Antibody side chains against a Gammaproteobacterial Peptidase S1

Target, Peptidase S1 from Gammaproteobacteria (possibly one domain of it): MSLETRTFTLAALVSSGLLLGTGGAALAAKGGDASQQPNWMGTPLYETVELTSGFDDDPYTVDLDAGGDGSVDESLAPGCAGNINLEKPDVDLNYESGDYPLFITVNSSADTTLVVYGPEGRWYCNDDFGSSDPMVVFHNPQSGNYNIWVGVYEGSSNPDATLTFTEINPM
Starting binder, an antibody Fv with its VH and VL chains: VH: QVQLVQSGAEVKKPGSSVKVSCKASGGTFSKLIISWVRQAPGQGLEWMGRIFPKSGSTNYAQKFQGRVTITADESTSTAYMELSSLRSEDTAVYYCASQEDEEIVFGEKKIIWGQGTMVTVSS VL: DIQMTQSPSSLSASVGDRVTITCRASQGISFLLAWYQQKPGKAPKLLIYDASKLQTGVPSRFSGSGSGTDFTFTISSLQPEDIATYYCQQDFIAERTFGGGTKVEIK

A model of the two together, with the target as the first chain:
Amino acid sequence: MSLETRTFTLAALVSSGLLLGTGGAALAAKGGDASQQPNWMGTPLYETVELTSGFDDDPYTVDLDAGGDGSVDESLAPGCAGNINLEKPDVDLNYESGDYPLFITVNSSADTTLVVYGPEGRWYCNDDFGSSDPMVVFHNPQSGNYNIWVGVYEGSSNPDATLTFTEINPM
Amino acid sequence: QVQLVQSGAEVKKPGSSVKVSCKASGGTFSKLIISWVRQAPGQGLEWMGRIFPKSGSTNYAQKFQGRVTITADESTSTAYMELSSLRSEDTAVYYCASQEDEEIVFGEKKIIWGQGTMVTVSS
Amino acid sequence: DIQMTQSPSSLSASVGDRVTITCRASQGISFLLAWYQQKPGKAPKLLIYDASKLQTGVPSRFSGSGSGTDFTFTISSLQPEDIATYYCQQDFIAERTFGGGTKVEIK
């Protein structure tokens, strides 16, 4: 998928109202110019996960290969680094929030990075939590669509990684 | 810079209600979380509840559930805490505190406190 | 709810002493714990968040550690201006709770 996808025909070409109804609400909460950022509107490479706070399958895991041909840096947001697929997320999460925090973590033997685009249209990045694997924590998570990339800090490899969603214990 | 100014001290009779205000300035009210914390004389801090002014969502401590109501008025940038069925043990300083509704683990956390409101419940 | 057990309830120490305060949660709270300082007649002040991260402007003699259920707050070299009551607070679940507090005095 090209970074110059036709993902923002906001006003003019939206004459095709029937296709617009399928994703309009989630996309309307998010802003920005997708051609200059990782393409959060791309179909996720691995999975679209559906979770409601208090979910029984906690932790919820997705096995994937980290990395991609594009790169990000702190011009996107504090803590952003590494190589990701700029054309599509690795995983989307549709989340219904409750009283618990939401932890998003990655485990890998490689030096990975984590990039998250939240439902409110903000980027969250982390390449090192403490001494090793990246984590993003939402203390007061909003309900909505989250777009997640698991990158590699440096190099062109695509190492195995496990992406985890948990409300209980990320450690 | 967010600043919080609370309403003045109150003296109440047992069985009545009190409503304390907390006016925010210097920030975007809809992006705040407003919490209420009280402290009886010589005692520790008690978390009472919070509100997200943008949505009107609230959470209350179990101890105060059914007696506390927290509200917000975006047009005046003011949060309110109402405590009903007052008892002498509700005599305390009541604080409001704000933080931005930030979800970033690694960003600086800022908590701004109001000056406190003394509520005395005299029998 | 999550109960926070803080100890000791009070302590006296000399200037320059190392002071340690502990906080135990009734269930796991990961690293989502804050430490507050409250001086007499004043509102509380945030010193440490996320168990170990120092708030901007807080002297480096203050530190925190721990995860899960057991947390420690340390003043490496007690100063006269550190006379205060210290509180832990979990902010893991929506219903926040404070520890009982630790009153720190200078001998």
């Amino acid at each position: 998928m090209s970074l110059e996808t036709r993902t923002f025909t906001l006003a003019a070409l939206v004459s095709s109202g029937l296709l617009l109804g399928t994703g309009g609400a989630a996309l309307a909460a998010k802003g920005g110019d997708a051609s200059q950022q990782p393409n959060w509107m791309g179909t996720p490479l691995y999975e679209t996960v559906e979770l409601t706070s208090g979910f029984d399958d906690d932790p919820y895991t997705v096995d994937l290969d980290a990395g991609g041909d594009g790169s990000v840096d702190e011009s996107l947001a504090p803590g952003c680094a590494g190589n990701i697929n700029l054309e599509k997320p690795d995983v989307d999460l549709n989340y219904e929030s409750g009283d618990y925090p939401l932890f998003i973590t990655v485990n890998s033997s490689a030096d990975t990075t984590l990039v998250v685009y939240g439902p409110e249209g903000r980027w969250y990045c982390n390449d090192d939590f403490g001494s090793s694997d990246p984590m993003v924590v939402f203390h007061n998570p909003q309900s909505g669509n989250y777009n997640i990339w698991v990158g590699v800090y440096e190099g062109s490899s695509n190492p195995d990684a496990t992406l985890t969603f948990t409300e209980i214990n990320p450690m | 810079q967010v600043q919080l100014v609370q309403s003045g001290a109150e003296v109440k009779k047992p069985g009545s209600s009190v409503k304390v205000s907390c006016k925010a300035s210097g920030g975007t009210f809809s992006k705040l979380i407003i919490s209420w914390v009280r402290q009886a004389p010589g005692q520790g801090l008690e978390w009472m509840g919070r509100i997200f002014p943008k949505s009107g969502s609230t959470n209350y401590a179990q101890k105060f559930q059914g007696r506390v109501t927290i509200t917000a008025d975006e047009s005046t940038s003011t949060a309110y805490m109402e405590l009903s069925s007052l008892r002498s043990e509700d005599t305390a300083v009541y604080y409001c505190a704000s933080q931005e509704d930030e979800e970033i683990v690694f960003g600086e956390k800022k908590i701004i406190w109001g000056q406190g409101t003394m509520v005395t419940v005299s029998s | 709810d999550i109960q926070m057990t803080q100890s000791p309830s009070s302590l006296s120490a000399s200037v320059g002493d190392r002071v340690t305060i502990t906080c135990r949660a009734s269930q796991g709270i990961s690293f989502l714990l804050a430490w507050y300082q409250q001086k007499p007649g004043k509102a509380p002040k945030l010193l440490i968040y996320d168990a170990s991260k120092l708030q901007t402007g807080v002297p480096s003699r203050f530190s925190g550690s721990g995860s899960g259920t057991d947390f420690t707050f340390t003043i490496s070299s007690l100063q006269p201006e550190d006379i205060a009551t210290y509180y832990c607070q979990q902010d893991f679940i929506a219903e926040r709770t404070f520890g009982g507090g630790t009153k720190v005095e200078i001998k």

Peptidase S1 is the family of trypsin-like serine proteases. The binder's residues carry the prefix H: for the heavy chain or L: for the light chain; residues without a prefix belong to the target. Numbers simply count along each chain, so they are not standard antibody numbering. No binding was measured for anything described here: structures and effects alike are computed predictions.

The site joins strand residues, among them F103, Y124, N126, M135, V137 and F138, to loops holding D99, Y100, P101, H139, N140, E167, I168, P170 and M171. Much of it is greasy or aromatic, with polar groups at the edges. In the starting model, the light chain covers Y100, P101 and F103 with L:F31, L:L32, L:F92 and L:I93, while L:A94 meets D99. The heavy chain reaches N140 through H:I33, H:R50 and H:F52, and the strands through H:I104, H:V105 and H:F106. Each variant below is compared with the running best, which at first is the starting design.

What happens with L:L32F/L:A94F? L:L32, in CDR-L1, packs against P101, F103 and H139. L:A94, in CDR-L3, packs on D99 and shares a backbone-to-backbone hydrogen bond with it.

Prediction: predicted binding is much weaker, and the running best stays. The model finds no trustworthy placement for the variant, so there are no new contacts to read. Both mutations bring in a much bulkier ring, which may not fit in the space available; the pair doesn't show which one matters more.

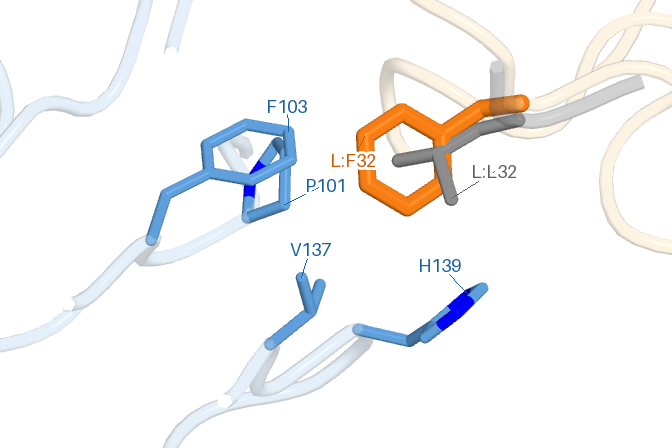
L:L32F near the target's P101, F103 and H139, with the old side chain in gray, the new one in orange and the target's residues in blue. Only one of the repeated predictions is pictured each time, with dashes for its possible hydrogen bonds; the discussion ignores those that don't recur across predictions.

What does H:F106I/L:F92H do? H:F106, in CDR-H3, packs on N126 and F129. L:F92, in CDR-L3, lies against Y100, P101, F103 and I168.

Prediction: predicted binding is much weaker, so neither mutation is kept. Again the pose can't be trusted. One likely factor is that histidine swaps phenylalanine's large greasy ring for a smaller, more polar one beside a mostly greasy patch, though H:F106I may contribute too.

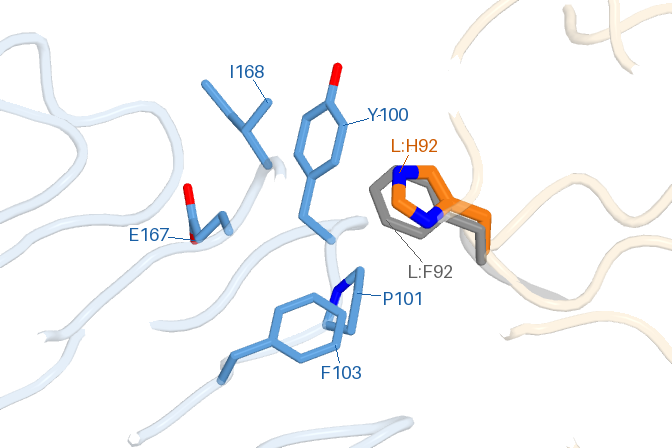
L:F92H near the target's Y100, P101, F103 and I168.

How does H:E103W/L:F92Y compare? H:E103, in CDR-H3, makes only light contact with V137, F138, H139 and N140. L:F92 has the same four neighbors as before.

Prediction: predicted binding is stronger, and this variant becomes the running best. L:Y92 still packs on Y100 and P101, and its side chain now hydrogen-bonds to the backbone of E167. H:W103 remains a light contact, and H:F106 loses its packing on F129. Tyrosine keeps the aromatic ring and adds a hydroxyl, which probably accounts for the new bond, but the two mutations are not tested apart.

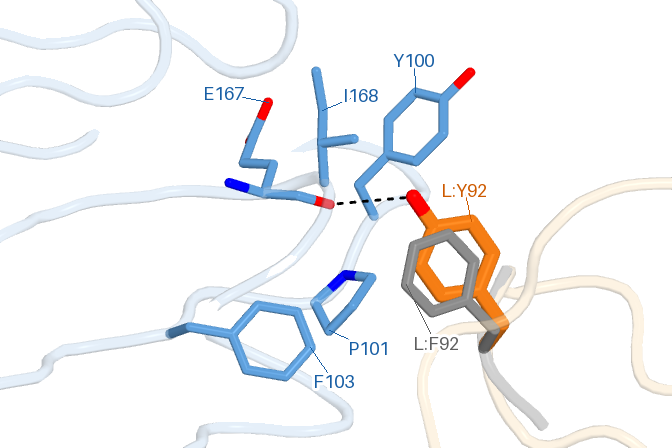
L:F92Y near the target's Y100, P101 and E167.

What follows from H:V105I/L:D91N? H:V105, in CDR-H3, packs on V137. L:D91, in CDR-L3, only brushes H139.

Prediction: predicted binding is about the same, and the running best is unchanged. H:I105 packs on N126, M135 and V136 instead of V137, while L:N91 still just brushes H139. Isoleucine is slightly larger than valine and equally greasy, so one set of packing contacts may simply replace another.

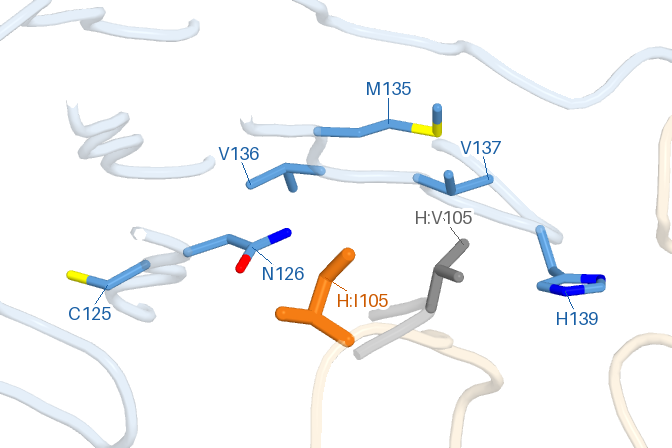
H:V105I near the target's N126, M135, V136 and V137.

What about H:W103N/L:S30T? H:W103 lightly touches V137, F138 and H139. L:S30, in CDR-L1, has slight contact with F103, I168 and P170.

Prediction: predicted binding is stronger, and both mutations are carried forward. L:T30 now packs on F103 and P170. H:N103 is still a light contact, though it also reaches N140, and H:V105 gains packing on V136. Threonine has a methyl group that serine lacks, which may help it cover these greasy neighbors; how much H:N103 adds is not separable here.

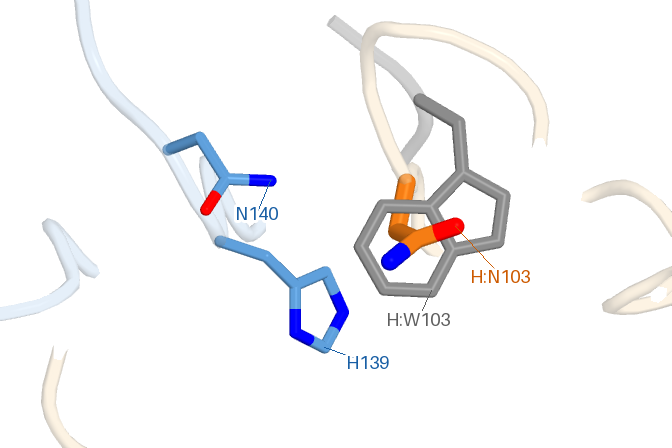
H:W103N near the target's H139 and N140.

What becomes of the interface with L:Y92G/L:I93T? Both positions are in CDR-L3. L:Y92 packs on Y100 and P101 and hydrogen-bonds to the backbone of E167, while L:I93 packs on Y100.

Prediction: predicted binding is much weaker, and the running best stands. No reliable pose emerges. Glycine has no side chain with which to replace tyrosine's ring or hydroxyl, a plausible cause, although L:I93T is changed at the same time.

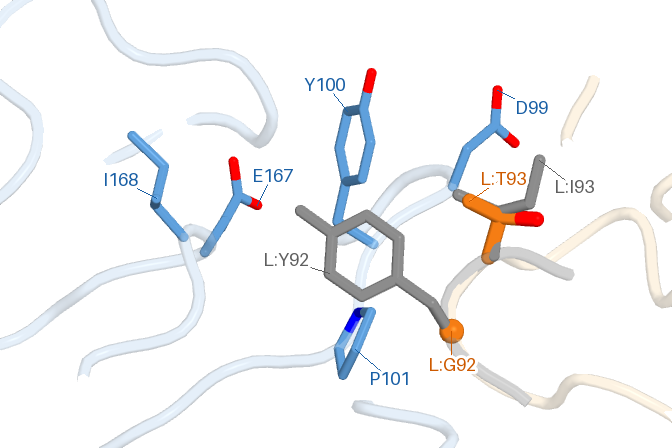
L:Y92G and L:I93T near the target's Y100, P101 and E167.

What is the effect of L:F31M/L:Y92F? L:F31, in CDR-L1, packs on F103, F129, M135 and M171. L:Y92 holds its place against Y100 and P101, with its bond to E167.

Prediction: predicted binding is much weaker, and the variant is set aside. The model is too uncertain to show what replaces the old contacts. Phenylalanine lacks the hydroxyl that tyrosine uses, so the bond to E167 can't form through that side chain; L:F31M also gives up a ring, and the two effects can't be divided.

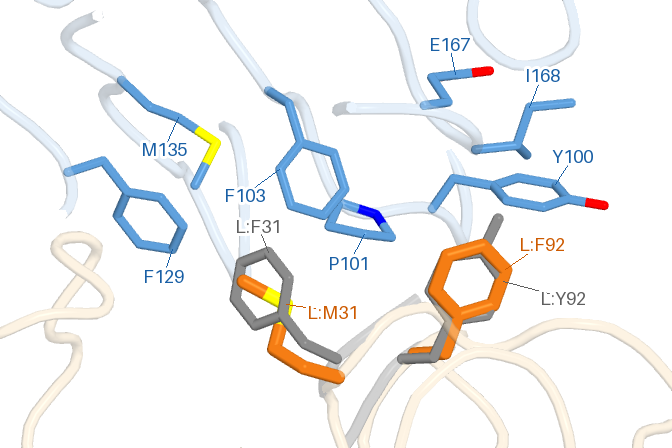
L:Y92F and L:F31M near the target's Y100, P101, F103, M135 and E167.

Where does H:I104V/L:T30S lead? H:I104, in CDR-H3, packs on Y124. L:T30 packs on F103 and P170.

Prediction: predicted binding is weaker, and the running best is kept. H:V104 makes only slight contact with V137 and H139, L:S30 falls back to light contact with F103, I168 and P170, and L:F31 loses its packing on M171. Both new side chains are smaller than the old ones, which probably thins the packing.

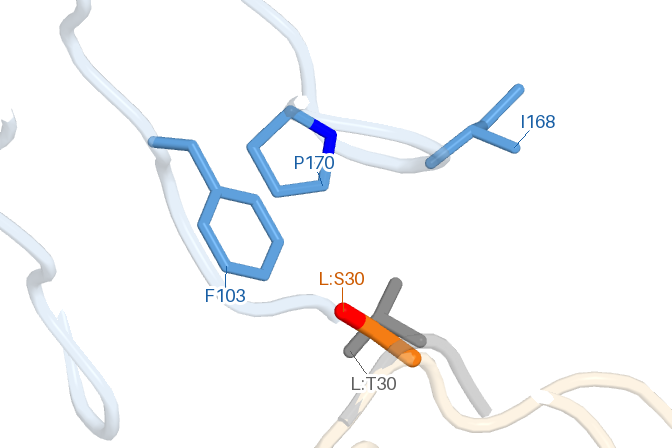
L:T30S near the target's F103, I168 and P170.

How does H:F106G/L:T30S fare? H:F106 now packs on G79 and N126, and L:T30 again covers F103 and P170.

Prediction: predicted binding is weaker, so the running best remains. H:G106 has no lasting contact with the target, L:S30 touches its neighbors only lightly, and H:V105 loses its packing on V136. Lost side-chain bulk at both positions is a reasonable explanation, but it doesn't single out either mutation.

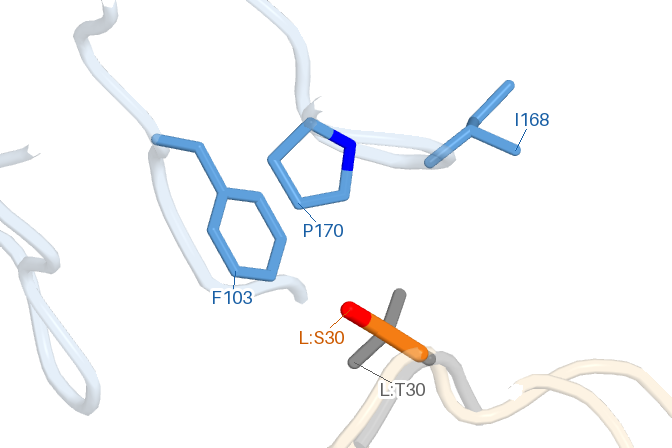
L:T30S, from the variant that also carries H:F106G, near the target's F103, I168 and P170.

What happens with H:F52G/L:Y92M? H:F52, in CDR-H2, packs on N140. L:Y92 packs on Y100 and P101 and bonds to the backbone of E167.

Prediction: predicted binding is much weaker, and neither mutation is adopted. The placement is unreliable, so its contacts can't be compared. Methionine is greasy but has neither an aromatic ring nor a hydroxyl, which may cost the L:92 contacts; the loss of the ring at H:52 may also matter.

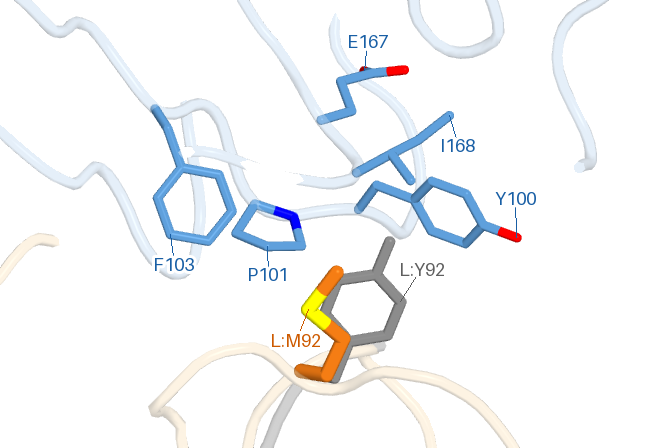
L:Y92M near the target's Y100, P101, F103 and E167.

What does H:E108P/L:A94P bring? H:E108, in CDR-H3, has no steady contact with the target. L:A94 packs on D99 and shares the backbone-to-backbone hydrogen bond with it.

Prediction: predicted binding is stronger, and this variant becomes the running best. L:P94 still packs on D99 but no longer makes the backbone bond, and H:P108 stays clear of the target. The contacts don't explain the gain. Proline stiffens a chain, so steadier loops are one possibility.

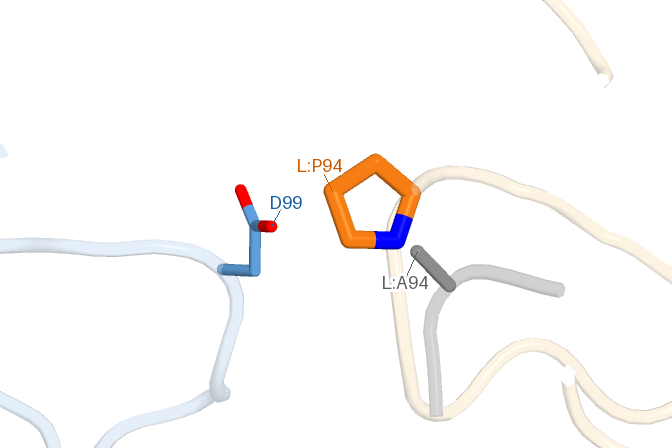
L:A94P near the target's D99.

How does H:N103E/H:F106A compare? In the running best, H:N103 packs on F138 and its side chain hydrogen-bonds to the backbone of N140. H:F106 packs on N126.

Prediction: predicted binding is about the same, and the running best stays as it is. H:E103 packs on Y124 and F138 and forms a backbone-to-backbone hydrogen bond with F138, but it sits near E120, while H:A106 has no steady contact. Two negative charges close together should repel, which may offset the new contacts.

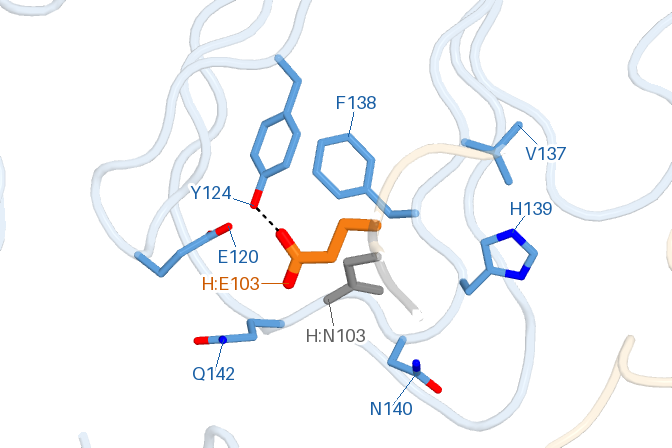
H:N103E near the target's E120, Y124, F138 and N140.

What is the outcome of H:F106V/L:Y92F? H:F106 packs on N126, and L:Y92 has its usual packing on Y100 and P101 plus the bond to E167.

Prediction: predicted binding is much weaker, and the running best holds. This time the contacts can be read: L:F92 keeps Y100 and P101 but loses the bond to E167, and H:V106 only grazes D128. The missing hydroxyl is a likely contributor, with H:F106V as a possible second.

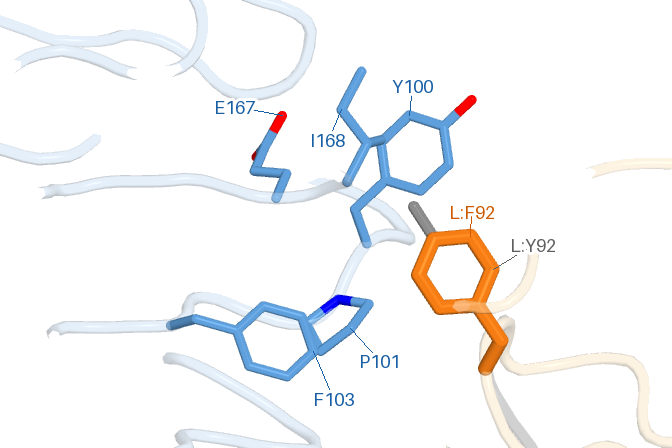
L:Y92F near the target's Y100, P101 and E167.

What does H:R50H/H:K109F change? H:R50, in CDR-H2, hydrogen-bonds to N140. H:K109, in CDR-H3, lightly touches H139.

Prediction: predicted binding is much weaker, and the variant is not carried forward. The whole pose shifts. H:H50 merely skims N140, H:F109 has no steady contact, and H:N103 gains packing on V137. Histidine is shorter than arginine, which may be why the bond to N140 is lost, but H:K109F could also help move the pose.

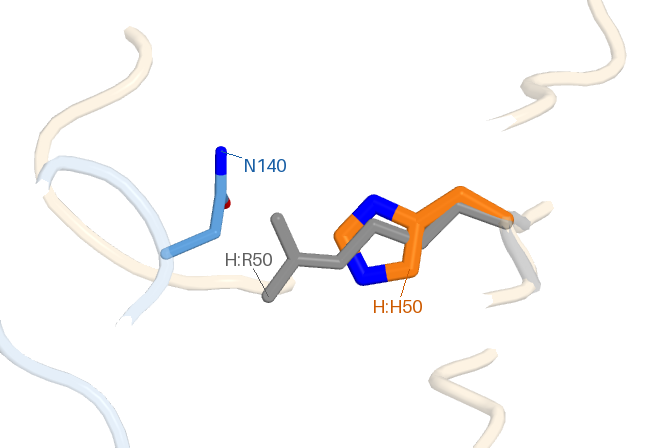
H:R50H near the target's N140, with the old binder laid onto the new pose.

What results from L:L32S/L:I93F? L:L32 packs on P101, F103 and H139, and L:I93 packs on Y100.

Prediction: predicted binding is much weaker, and the running best is retained. No dependable pose is found. Serine is small and polar, so it probably covers the greasy neighbors of L:32 poorly, while the larger ring at L:93 leaves the blame shared.

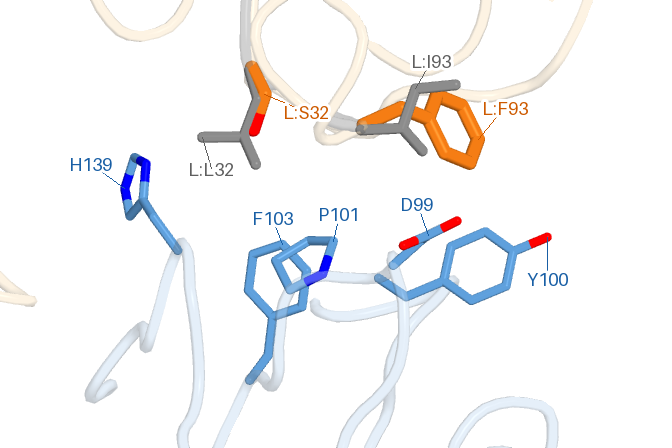
L:L32S and L:I93F near the target's Y100, P101, F103 and H139.

How does H:N103S/L:L32N turn out? H:N103 packs on F138 and bonds to the backbone of N140. L:L32 keeps its packing on P101, F103 and H139.

Prediction: predicted binding is much weaker, and the running best is not replaced. The model gives no contacts that can be relied on. Asparagine is more polar than leucine and so a poorer match for P101 and F103; shortening H:103 to serine may add to the loss.

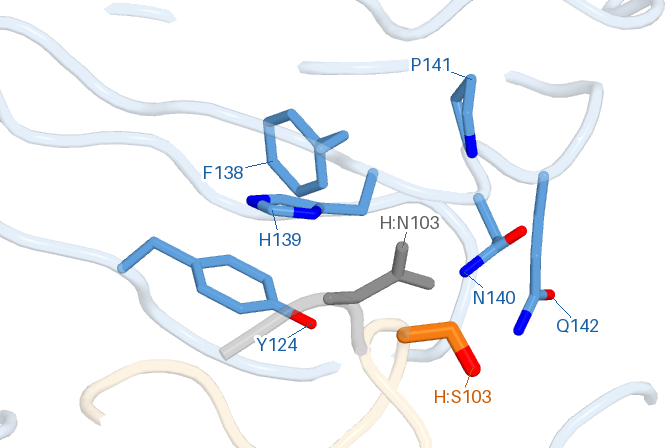
H:N103S near the target's F138, H139 and N140.

The overall best is therefore the variant that introduced H:E108P/L:A94P. Compared with the start, it carries H:E103N/H:E108P/L:S30T/L:F92Y/L:A94P, and its predicted binding is much stronger, with a confidently modelled interface.

Final binder, VH and VL: VH: QVQLVQSGAEVKKPGSSVKVSCKASGGTFSKLIISWVRQAPGQGLEWMGRIFPKSGSTNYAQKFQGRVTITADESTSTAYMELSSLRSEDTAVYYCASQEDENIVFGPKKIIWGQGTMVTVSS VL: DIQMTQSPSSLSASVGDRVTITCRASQGITFLLAWYQQKPGKAPKLLIYDASKLQTGVPSRFSGSGSGTDFTFTISSLQPEDIATYYCQQDYIPERTFGGGTKVEIK

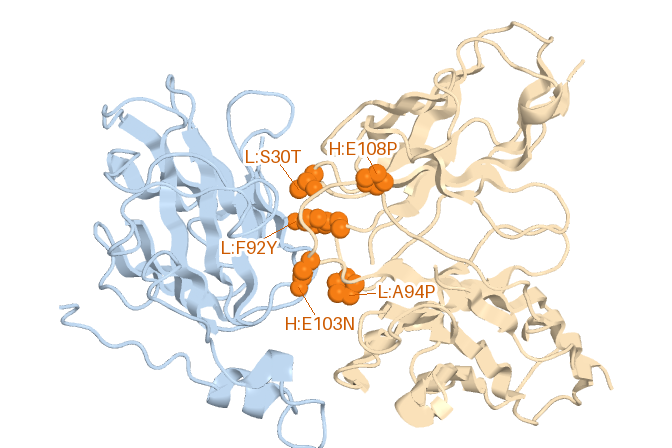
The whole final complex, with the target in pale blue, the binder in pale orange and the side chains that differ from the start as orange spheres.

What does this target want from a binder? The predictions favor a light chain that covers the greasy patch around Y100, P101 and F103. Tyrosine suits L:92 best: its ring packs there and its hydroxyl can reach the backbone of E167. Phenylalanine, histidine, glycine and methionine all accompany much weaker predicted binding when they replace the residue in the running best, though always alongside a second mutation. Leucine is favored at L:32, where larger phenylalanine and polar serine or asparagine all appear in variants predicted to bind much more weakly. Threonine is favored over serine at L:30, though never tested alone, and the phenylalanine at L:31 looks worth keeping, on the evidence of one paired test. At L:94, compact proline is favored and bulky phenylalanine is best avoided, again from paired tests.

On the heavy chain, the predictions favor keeping H:R50 and H:F52 near N140, each on one paired test. H:103 suits asparagine, which meets F138 and N140; glutamate there is predicted to be about as good when paired with H:F106A, despite lying near E120. H:106 is less clear, since alanine is tolerated in that pair while the other replacements come with weaker predicted binding. The main things to avoid, as far as the predictions show, are lost greasy cover beside F103, a missing hydroxyl at L:92 and oversized rings in tight places.